A tryptophan set among acidic residues on a helix marked this site on an archaeal aldehyde ferredoxin oxidoreductase C-terminal domain-containing protein.

Target sequence: MTRDYRDIGSGKVLSINISGNEFLGKITLGLWDKLGFAPKTEEDCKIVGRICRNYLKYQEWQEYSSFKYFQEKCGLEKLSKYDIEWLEEVADFFENAKGIDPDY

Starting nanobody: EVQLVESGGGLVQPGGSLRLSCAASGFPIYRATMSWVRQAPGKGLEWIGRILTAGRIKYNPSLKSLVTISRDNSKNTLYLQMNSLRAEDTATYYCAKSDGGFRGDSDDDYDADYWGQGTTVTVSS

Predicted structure:
Amino acid sequence: MTRDYRDIGSGKVLSINISGNEFLGKITLGLWDKLGFAPKTEEDCKIVGRICRNYLKYQEWQEYSSFKYFQEKCGLEKLSKYDIEWLEEVADFFENAKGIDPDY
Amino acid sequence: EVQLVESGGGLVQPGGSLRLSCAASGFPIYRATMSWVRQAPGKGLEWIGRILTAGRIKYNPSLKSLVTISRDNSKNTLYLQMNSLRAEDTATYYCAKSDGGFRGDSDDDYDADYWGQGTTVTVSS
Repeated sequence: MTRDYRDIGSGKVLSINISGNEFLGKITLGLWDKLGFAPKTEEDCKIVGRICRNYLKYQEWQEYSSFKYFQEKCGLEKLSKYDIEWLEEVADFFENAKGIDPDY
Repeated sequence: EVQLVESGGGLVQPGGSLRLSCAASGFPIYRATMSWVRQAPGKGLEWIGRILTAGRIKYNPSLKSLVTISRDNSKNTLYLQMNSLRAEDTATYYCAKSDGGFRGDSDDDYDADYWGQGTTVTVSS
């Protein structure tokens, strides 16, 4: 099910679909799930956002042949342009969040 | 049922401005990635830009200085503001809806689930 997240600081809302939740669980190595699919505190939001930002940096290296071999062997995914833009939005949202409204 | 209805097209003089609207129904617009695409007579589709769920906007670099995308979540409506219009901006303008999250496989600016019927803008002196 799609979930909506409201940043208590800015009031901005981010919407994450089922496939996005699964992807975040994967790239955070289960931290997303351990946080209940919703980082609540500013600190947890920043951690999730930074993991997303680091994953975006891997995308910048995929033109290099040695890194491509590493990606394939480690099961790292090459993201589409659309999913890179999505992950940029997710990273921006959580890196800047003051916390997520638990009642939203 | 998902529906997208564009409006606001018409005849405008060169140098003029126009705001197009896309009224969405059947889903909350903030849960989707919403796009504007245009098609000039006898030409292919040209992607204008898109707005993601938290409001991040991506523009076609060649059109970025001419257009502004916005939305009003309370009215469930997407907007396209166009300025300094020229004859080559004559086209049918479409809004389009895509899944507002991770997709896994698409890399295509024109890969949308639902399209409106379009609104026609004619720039003529």

All structures were computed, and every verdict on binding came from prediction rather than measurement. Numbering ran sequentially along each chain, not by an antibody scheme.

The nanobody's CDR1 met target Asp4, CDR2 lay along target Glu85, Glu88 and Glu89, and CDR3 reached the tryptophan, target Trp86. Each mutant was made from the parent sequence, the best nanobody so far.

With arginine in place of Thr53 and proline in place of Gly101, the first mutant ranked far lower. Thr53 had hydrogen-bonded to target Ser15 and Glu89, where arginine may have been too bulky, but no reliable pose emerged.

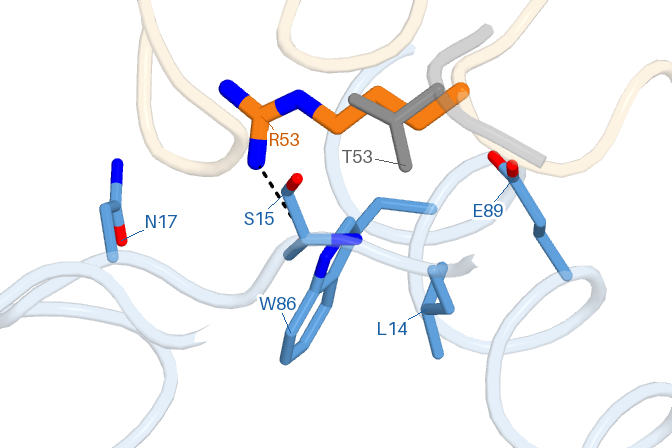
Arginine (orange) in place of Thr53 (gray), with target Ser15, Trp86 and Glu89 (blue). Dashes in these pictures mark polar contacts in a single prediction; the text counts only contacts that most of the models share.

Valine in place of Ala54, with glycine in place of both Arg56 and Asp109, was expected to reduce affinity greatly. The pose was uncertain, but glycines could not supply the former salt bridges to target Glu88, Asp92 and Lys81.

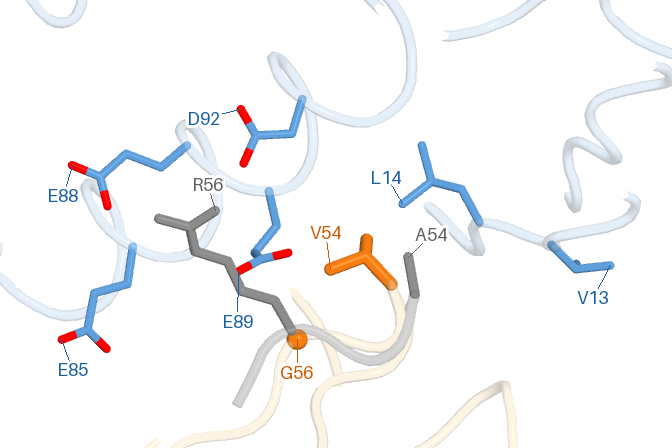
Valine and glycine replacing Ala54 and Arg56, with target Leu14, Glu88 and Asp92.

Proline in place of both Thr53 and Asp99, with serine in place of Gly100, ranked lower. Pro53, lacking a hydroxyl and an amide hydrogen, lost the bonds to target Ser15 and Glu89. Binder Tyr30 also left target Asp4 and Val13.

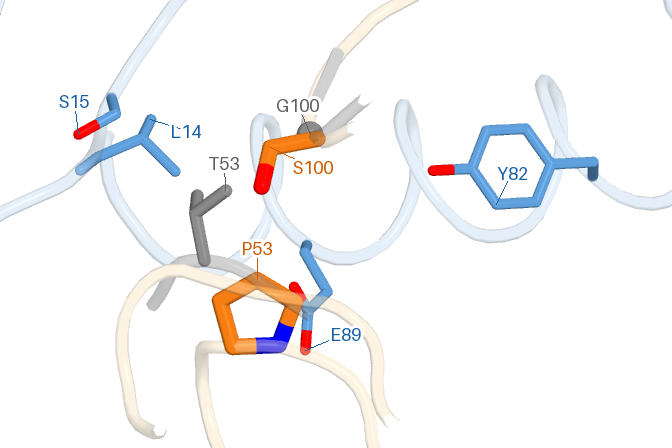
Proline and serine replacing Thr53 and Gly100, with target Ser15 and Glu89.

The modelled interface deteriorated sharply with phenylalanine in place of Arg50, serine in place of Leu52 and threonine in place of Ser106. Target Glu85 had paired with Arg50 and rested against Leu52. Removing both charge and bulk perhaps explained why the mutant could not be placed reliably.

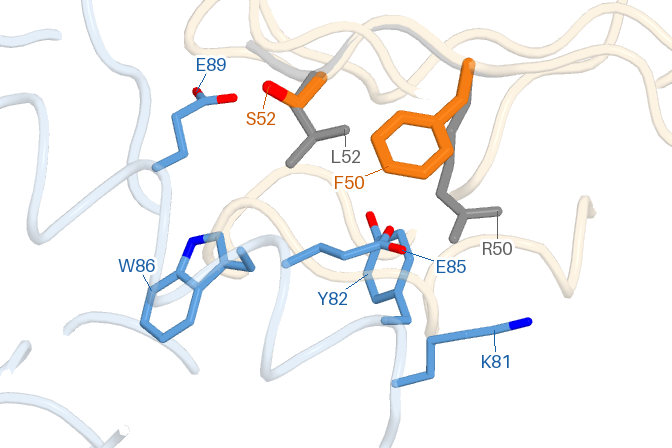
Phenylalanine and serine replacing Arg50 and Leu52, overlaid on the parent pose near target Glu85.

A mutant with valine in place of Leu52, alanine in place of Gly100 and leucine in place of Asp107 was predicted to bind much more weakly. Its geometry was unresolved, but leucine's side chain could not reproduce Asp107's hydrogen bond to the backbone of target Lys81.

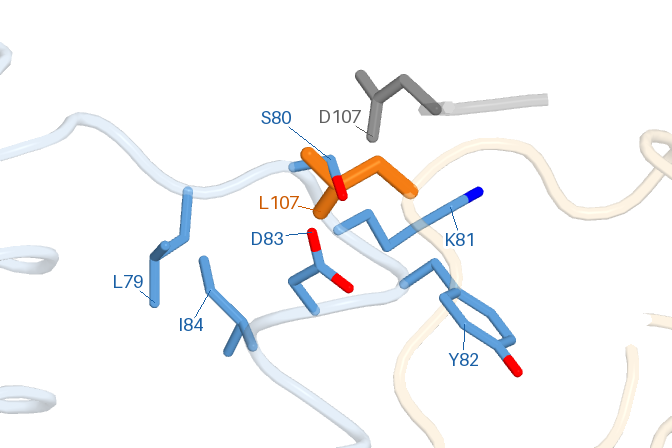
Leucine replacing Asp107, overlaid on the parent pose near target Ser80 and Lys81.

Leucine in place of Arg50 and glutamate in place of Thr53 ranked far lower. No dependable pose resulted. Removing the partner of target Glu85 while adding an acid near target Glu89 plausibly made the surfaces repel.

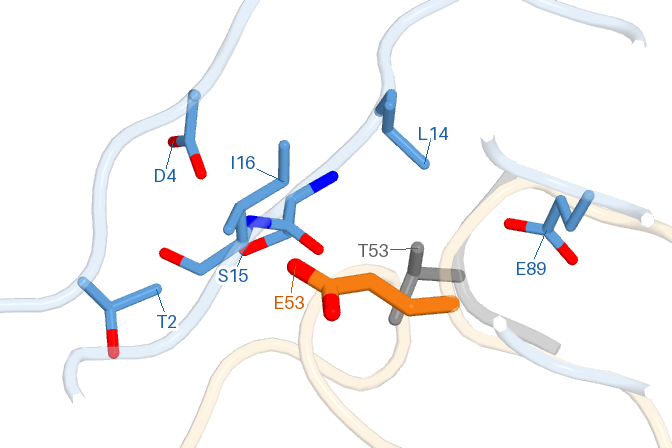
Glutamate replacing Thr53, overlaid on the parent pose near target Ser15 and Glu89.

Predicted binding was also much weaker with asparagine in place of both Leu52 and Ser106 and tyrosine in place of Lys58. Leu52's hydrocarbon bulk and the charge pairing Lys58 with target Glu88 were gone, though an uncertain pose left the cause open.

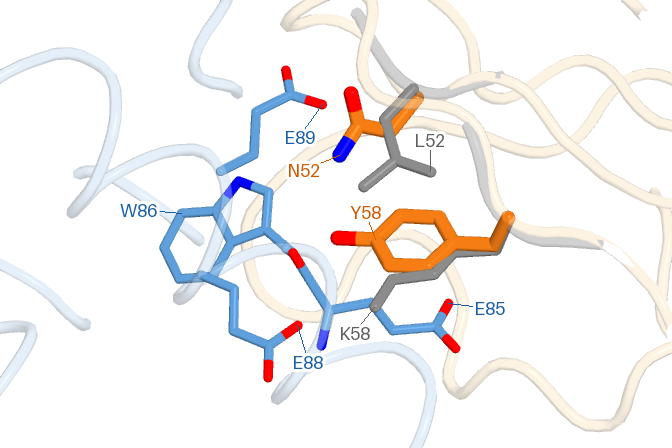
Tyrosine and asparagine replacing Lys58 and Leu52, overlaid on the parent pose near target Glu85 and Glu88.

Glutamine in place of Thr53 and arginine in place of Lys58 left the ranking about level, and the parent sequence stood. Gln53 kept the bond to target Ser15 but lost the side-chain bond to target Glu89. Arg58 added a salt bridge to target Glu85, perhaps compensating.

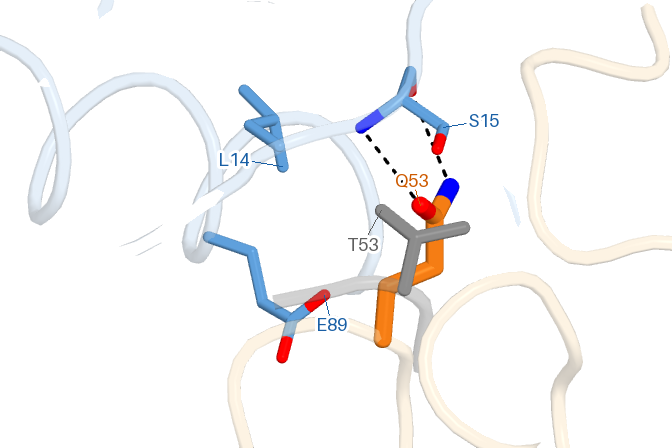
Glutamine replacing Thr53, with target Leu14, Ser15 and Glu89.

With arginine in place of Lys58 and methionine in place of Phe102, the nanobody was predicted to bind more tightly and became the parent sequence. Flexible, hydrophobic methionine preserved the packing against target Phe23 and Trp86. Arg58 formed no salt bridge here, but the backbones of binder Gly55 and Arg56 gained bonds to target Glu89. Neither substitution could be credited alone.

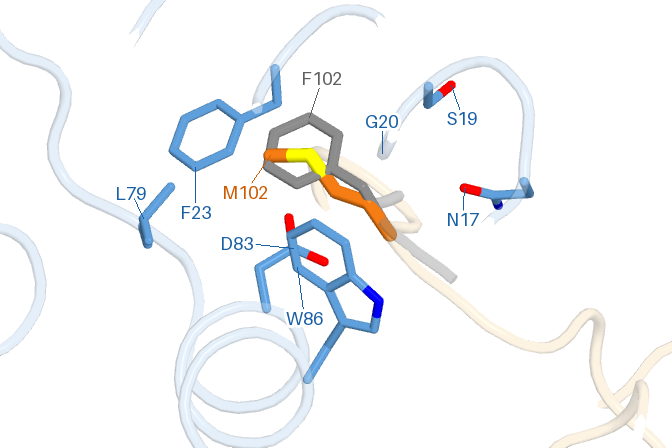
Methionine replacing Phe102, with target Phe23, Asp83 and Trp86.

The modelled interface improved with methionine in place of Arg56, proline in place of Gly100 and phenylalanine in place of Met102, and all were carried forward. Met56 lay against target Glu88, Glu89 and Asp92, suggesting that arginine's salt bridges were dispensable. The restored Phe102 reached target Leu79 and added a backbone bond to target Ser19, while Pro100 only grazed the surface.

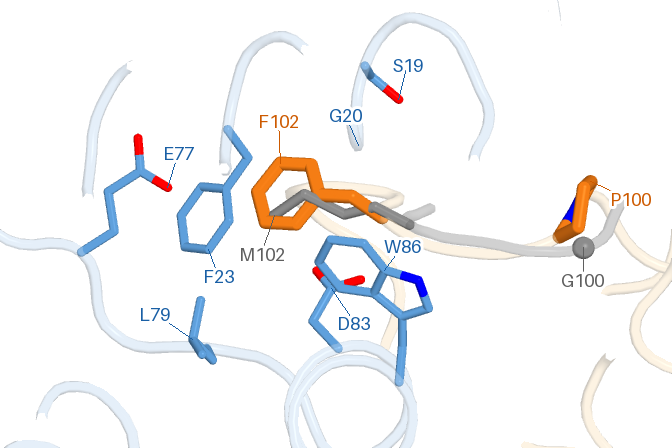
Phenylalanine and proline replacing Met102 and Gly100, with target Phe23, Leu79 and Trp86.

Glutamine in place of Arg31, tyrosine in place of Arg50 and asparagine in place of Asp99 were expected to reduce affinity substantially. Salt bridges to target Asp4 and Glu85 became ordinary hydrogen bonds, probably a poor exchange on an acidic surface, and Asp99's bond to target Asn17 vanished.

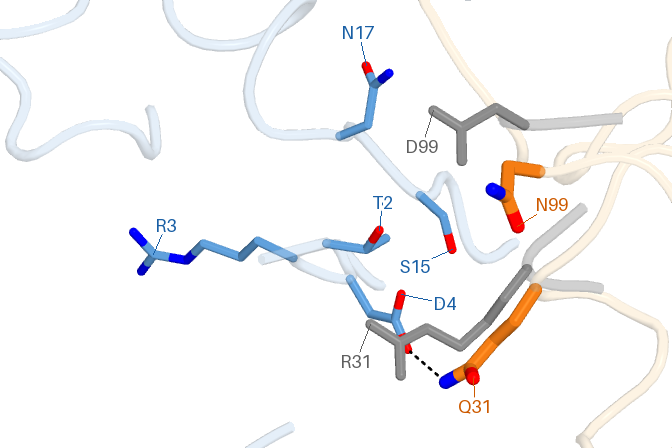
Glutamine and asparagine replacing Arg31 and Asp99, with target Asp4 and Asn17.

The mutant with proline in place of both Asp99 and Ser106 and glycine in place of Arg103 ranked lower. Gly103 kept its backbone bond to target Asp83 but had no side chain to lay against target Tyr82. The prolines forfeited bonds to target Asn17 and Ser80.

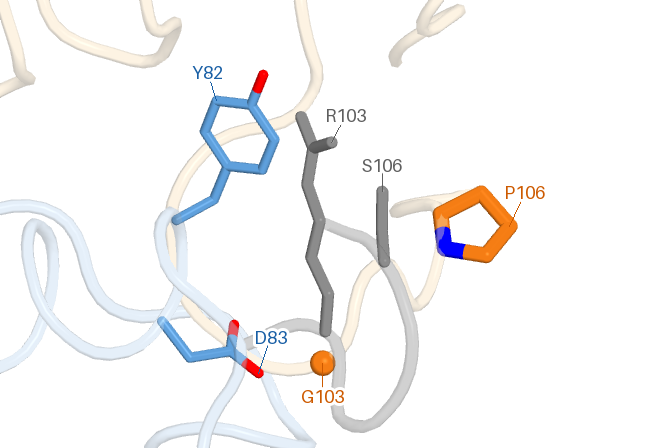
Glycine and proline replacing Arg103 and Ser106, with target Tyr82 and Asp83.

With glutamate in place of Ala54, threonine in place of Pro100 and leucine in place of Asp109, the modelled interface deteriorated severely. The pose was doubtful, but glutamate may have been repelled by target Glu89, and leucine offered no charge to target Lys81.

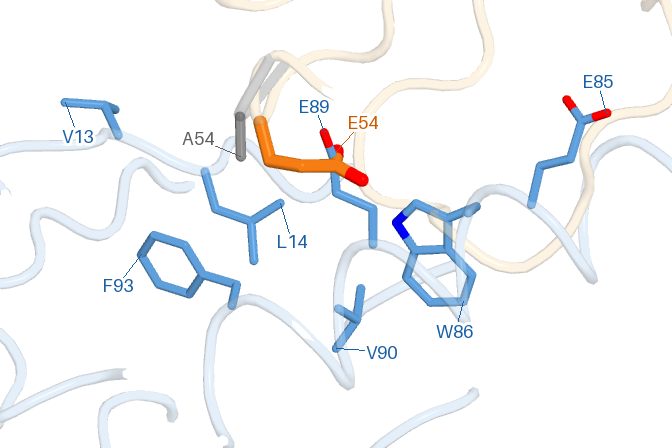
Glutamate replacing Ala54, overlaid on the parent pose near target Leu14 and Glu89.

Glycine in place of both Pro100 and Asp105, with serine in place of Asp108, was expected to enhance affinity, giving a new parent sequence. None of these positions made substantial contact before or after, so the benefit was presumably indirect. Shedding two negative charges may have eased repulsion, and added flexibility may have allowed binder Gly101 its new backbone bond to target Tyr82.

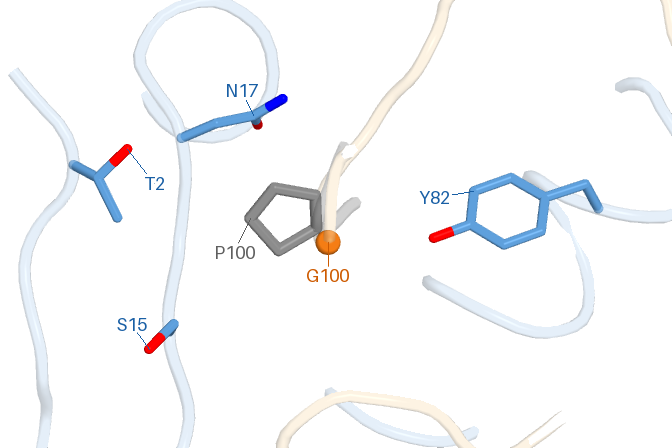
Glycine replacing Pro100, with target Ser15, Asn17 and Tyr82.

Tyrosine in place of Thr53 and histidine in place of Phe102 ranked far lower. No trustworthy pose was found. Tyrosine may have crowded target Ser15, and polar histidine may have suited the hydrophobic patch around target Phe23 poorly.

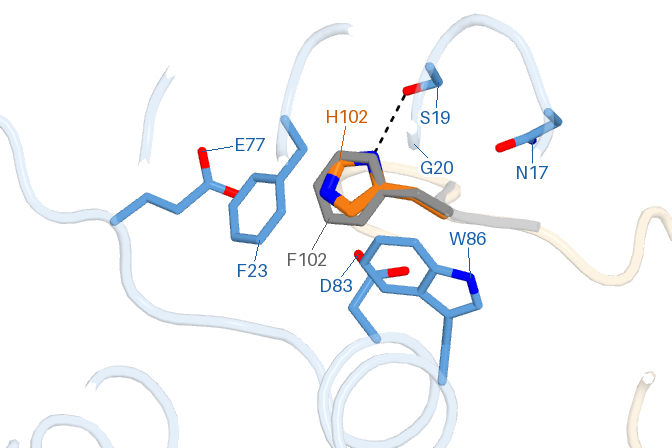
Histidine replacing Phe102, with target Phe23, Asp83 and Trp86.

Much weaker binding was predicted for glutamine in place of Ala54, histidine in place of Arg58 and isoleucine in place of Phe102. Although Gln54 reached target Phe93, His58 lacked the salt bridge that arginine made to target Glu88 in this parent. Branched Ile102 lost contact with target Gly20 and Leu79 and the backbone bond to target Asn17.

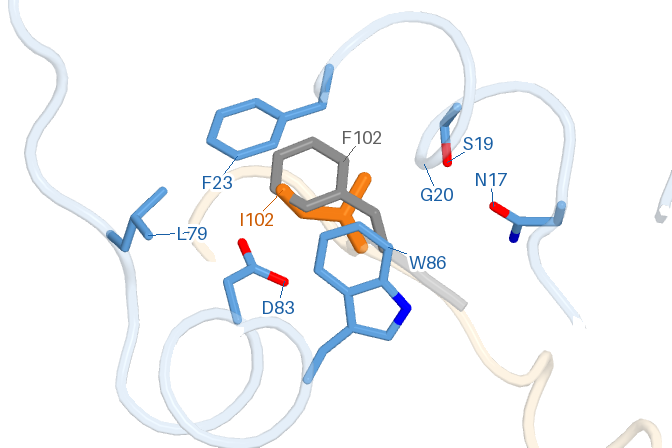
Isoleucine replacing Phe102, with target Asn17, Gly20, Leu79 and Trp86.

Lysine in place of Arg50 and threonine in place of Asp109 ranked far lower. Lys50 still paired with target Glu85, but both it and binder Thr33 lost touch with target Tyr82, suggesting that arginine offered shape as well as charge. Thr109 also gave up the salt bridge to target Lys81, so either substitution could have been responsible.

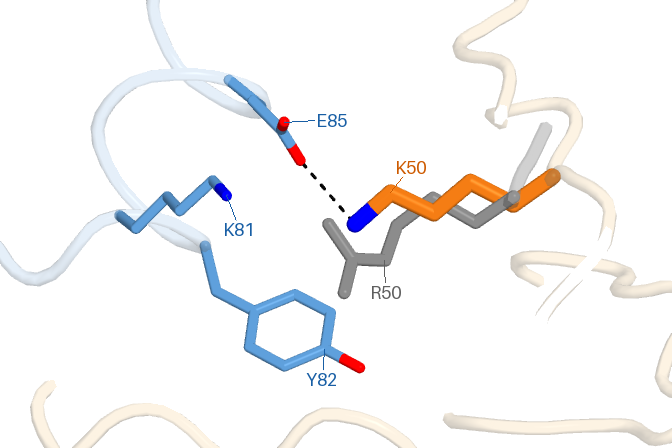
Lysine replacing Arg50, with target Lys81, Tyr82 and Glu85.

The best design overall ranked far higher than the start. It carried methionine in place of Arg56, arginine in place of Lys58, glycine in place of Asp105 and serine in place of Asp108.

Final nanobody: EVQLVESGGGLVQPGGSLRLSCAASGFPIYRATMSWVRQAPGKGLEWIGRILTAGMIRYNPSLKSLVTISRDNSKNTLYLQMNSLRAEDTATYYCAKSDGGFRGGSDSDYDADYWGQGTTVTVSS

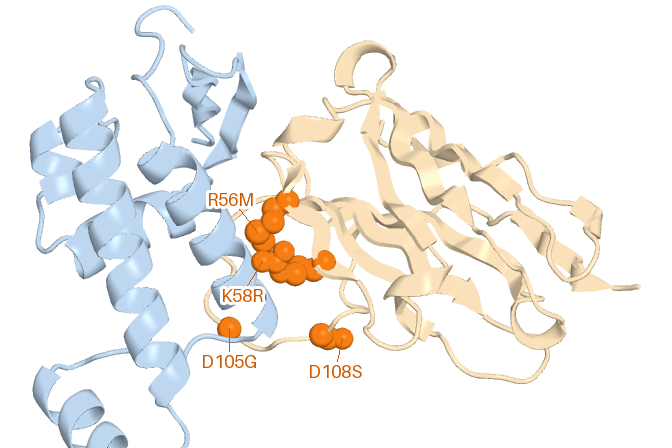
The final complex, with the target pale blue, the nanobody pale orange and side chains differing from the start as orange spheres.

The predictions favored a binder with phenylalanine or methionine at 102, against target Phe23 and Trp86, surrounded by matched charges: Arg31 for target Asp4, Arg50 for target Glu85, arginine or lysine at 58 for target Glu88, and Asp109 for target Lys81. Near target Glu89 they favored hydrophobic Leu52, a neutral hydrogen-bonding residue at 53, small Ala54 and a long side chain, not necessarily charged, at 56. In CDR3, they favored keeping Arg103 and the aspartates that bonded to the target, while those at 105 and 108 were expendable. Because substitutions always came in groups, the things to avoid remained inferences: new acids at 53 or 54, proline at 53 or 99, smaller residues at 52, histidine or isoleucine at 102, and the loss of Arg50 or Asp109.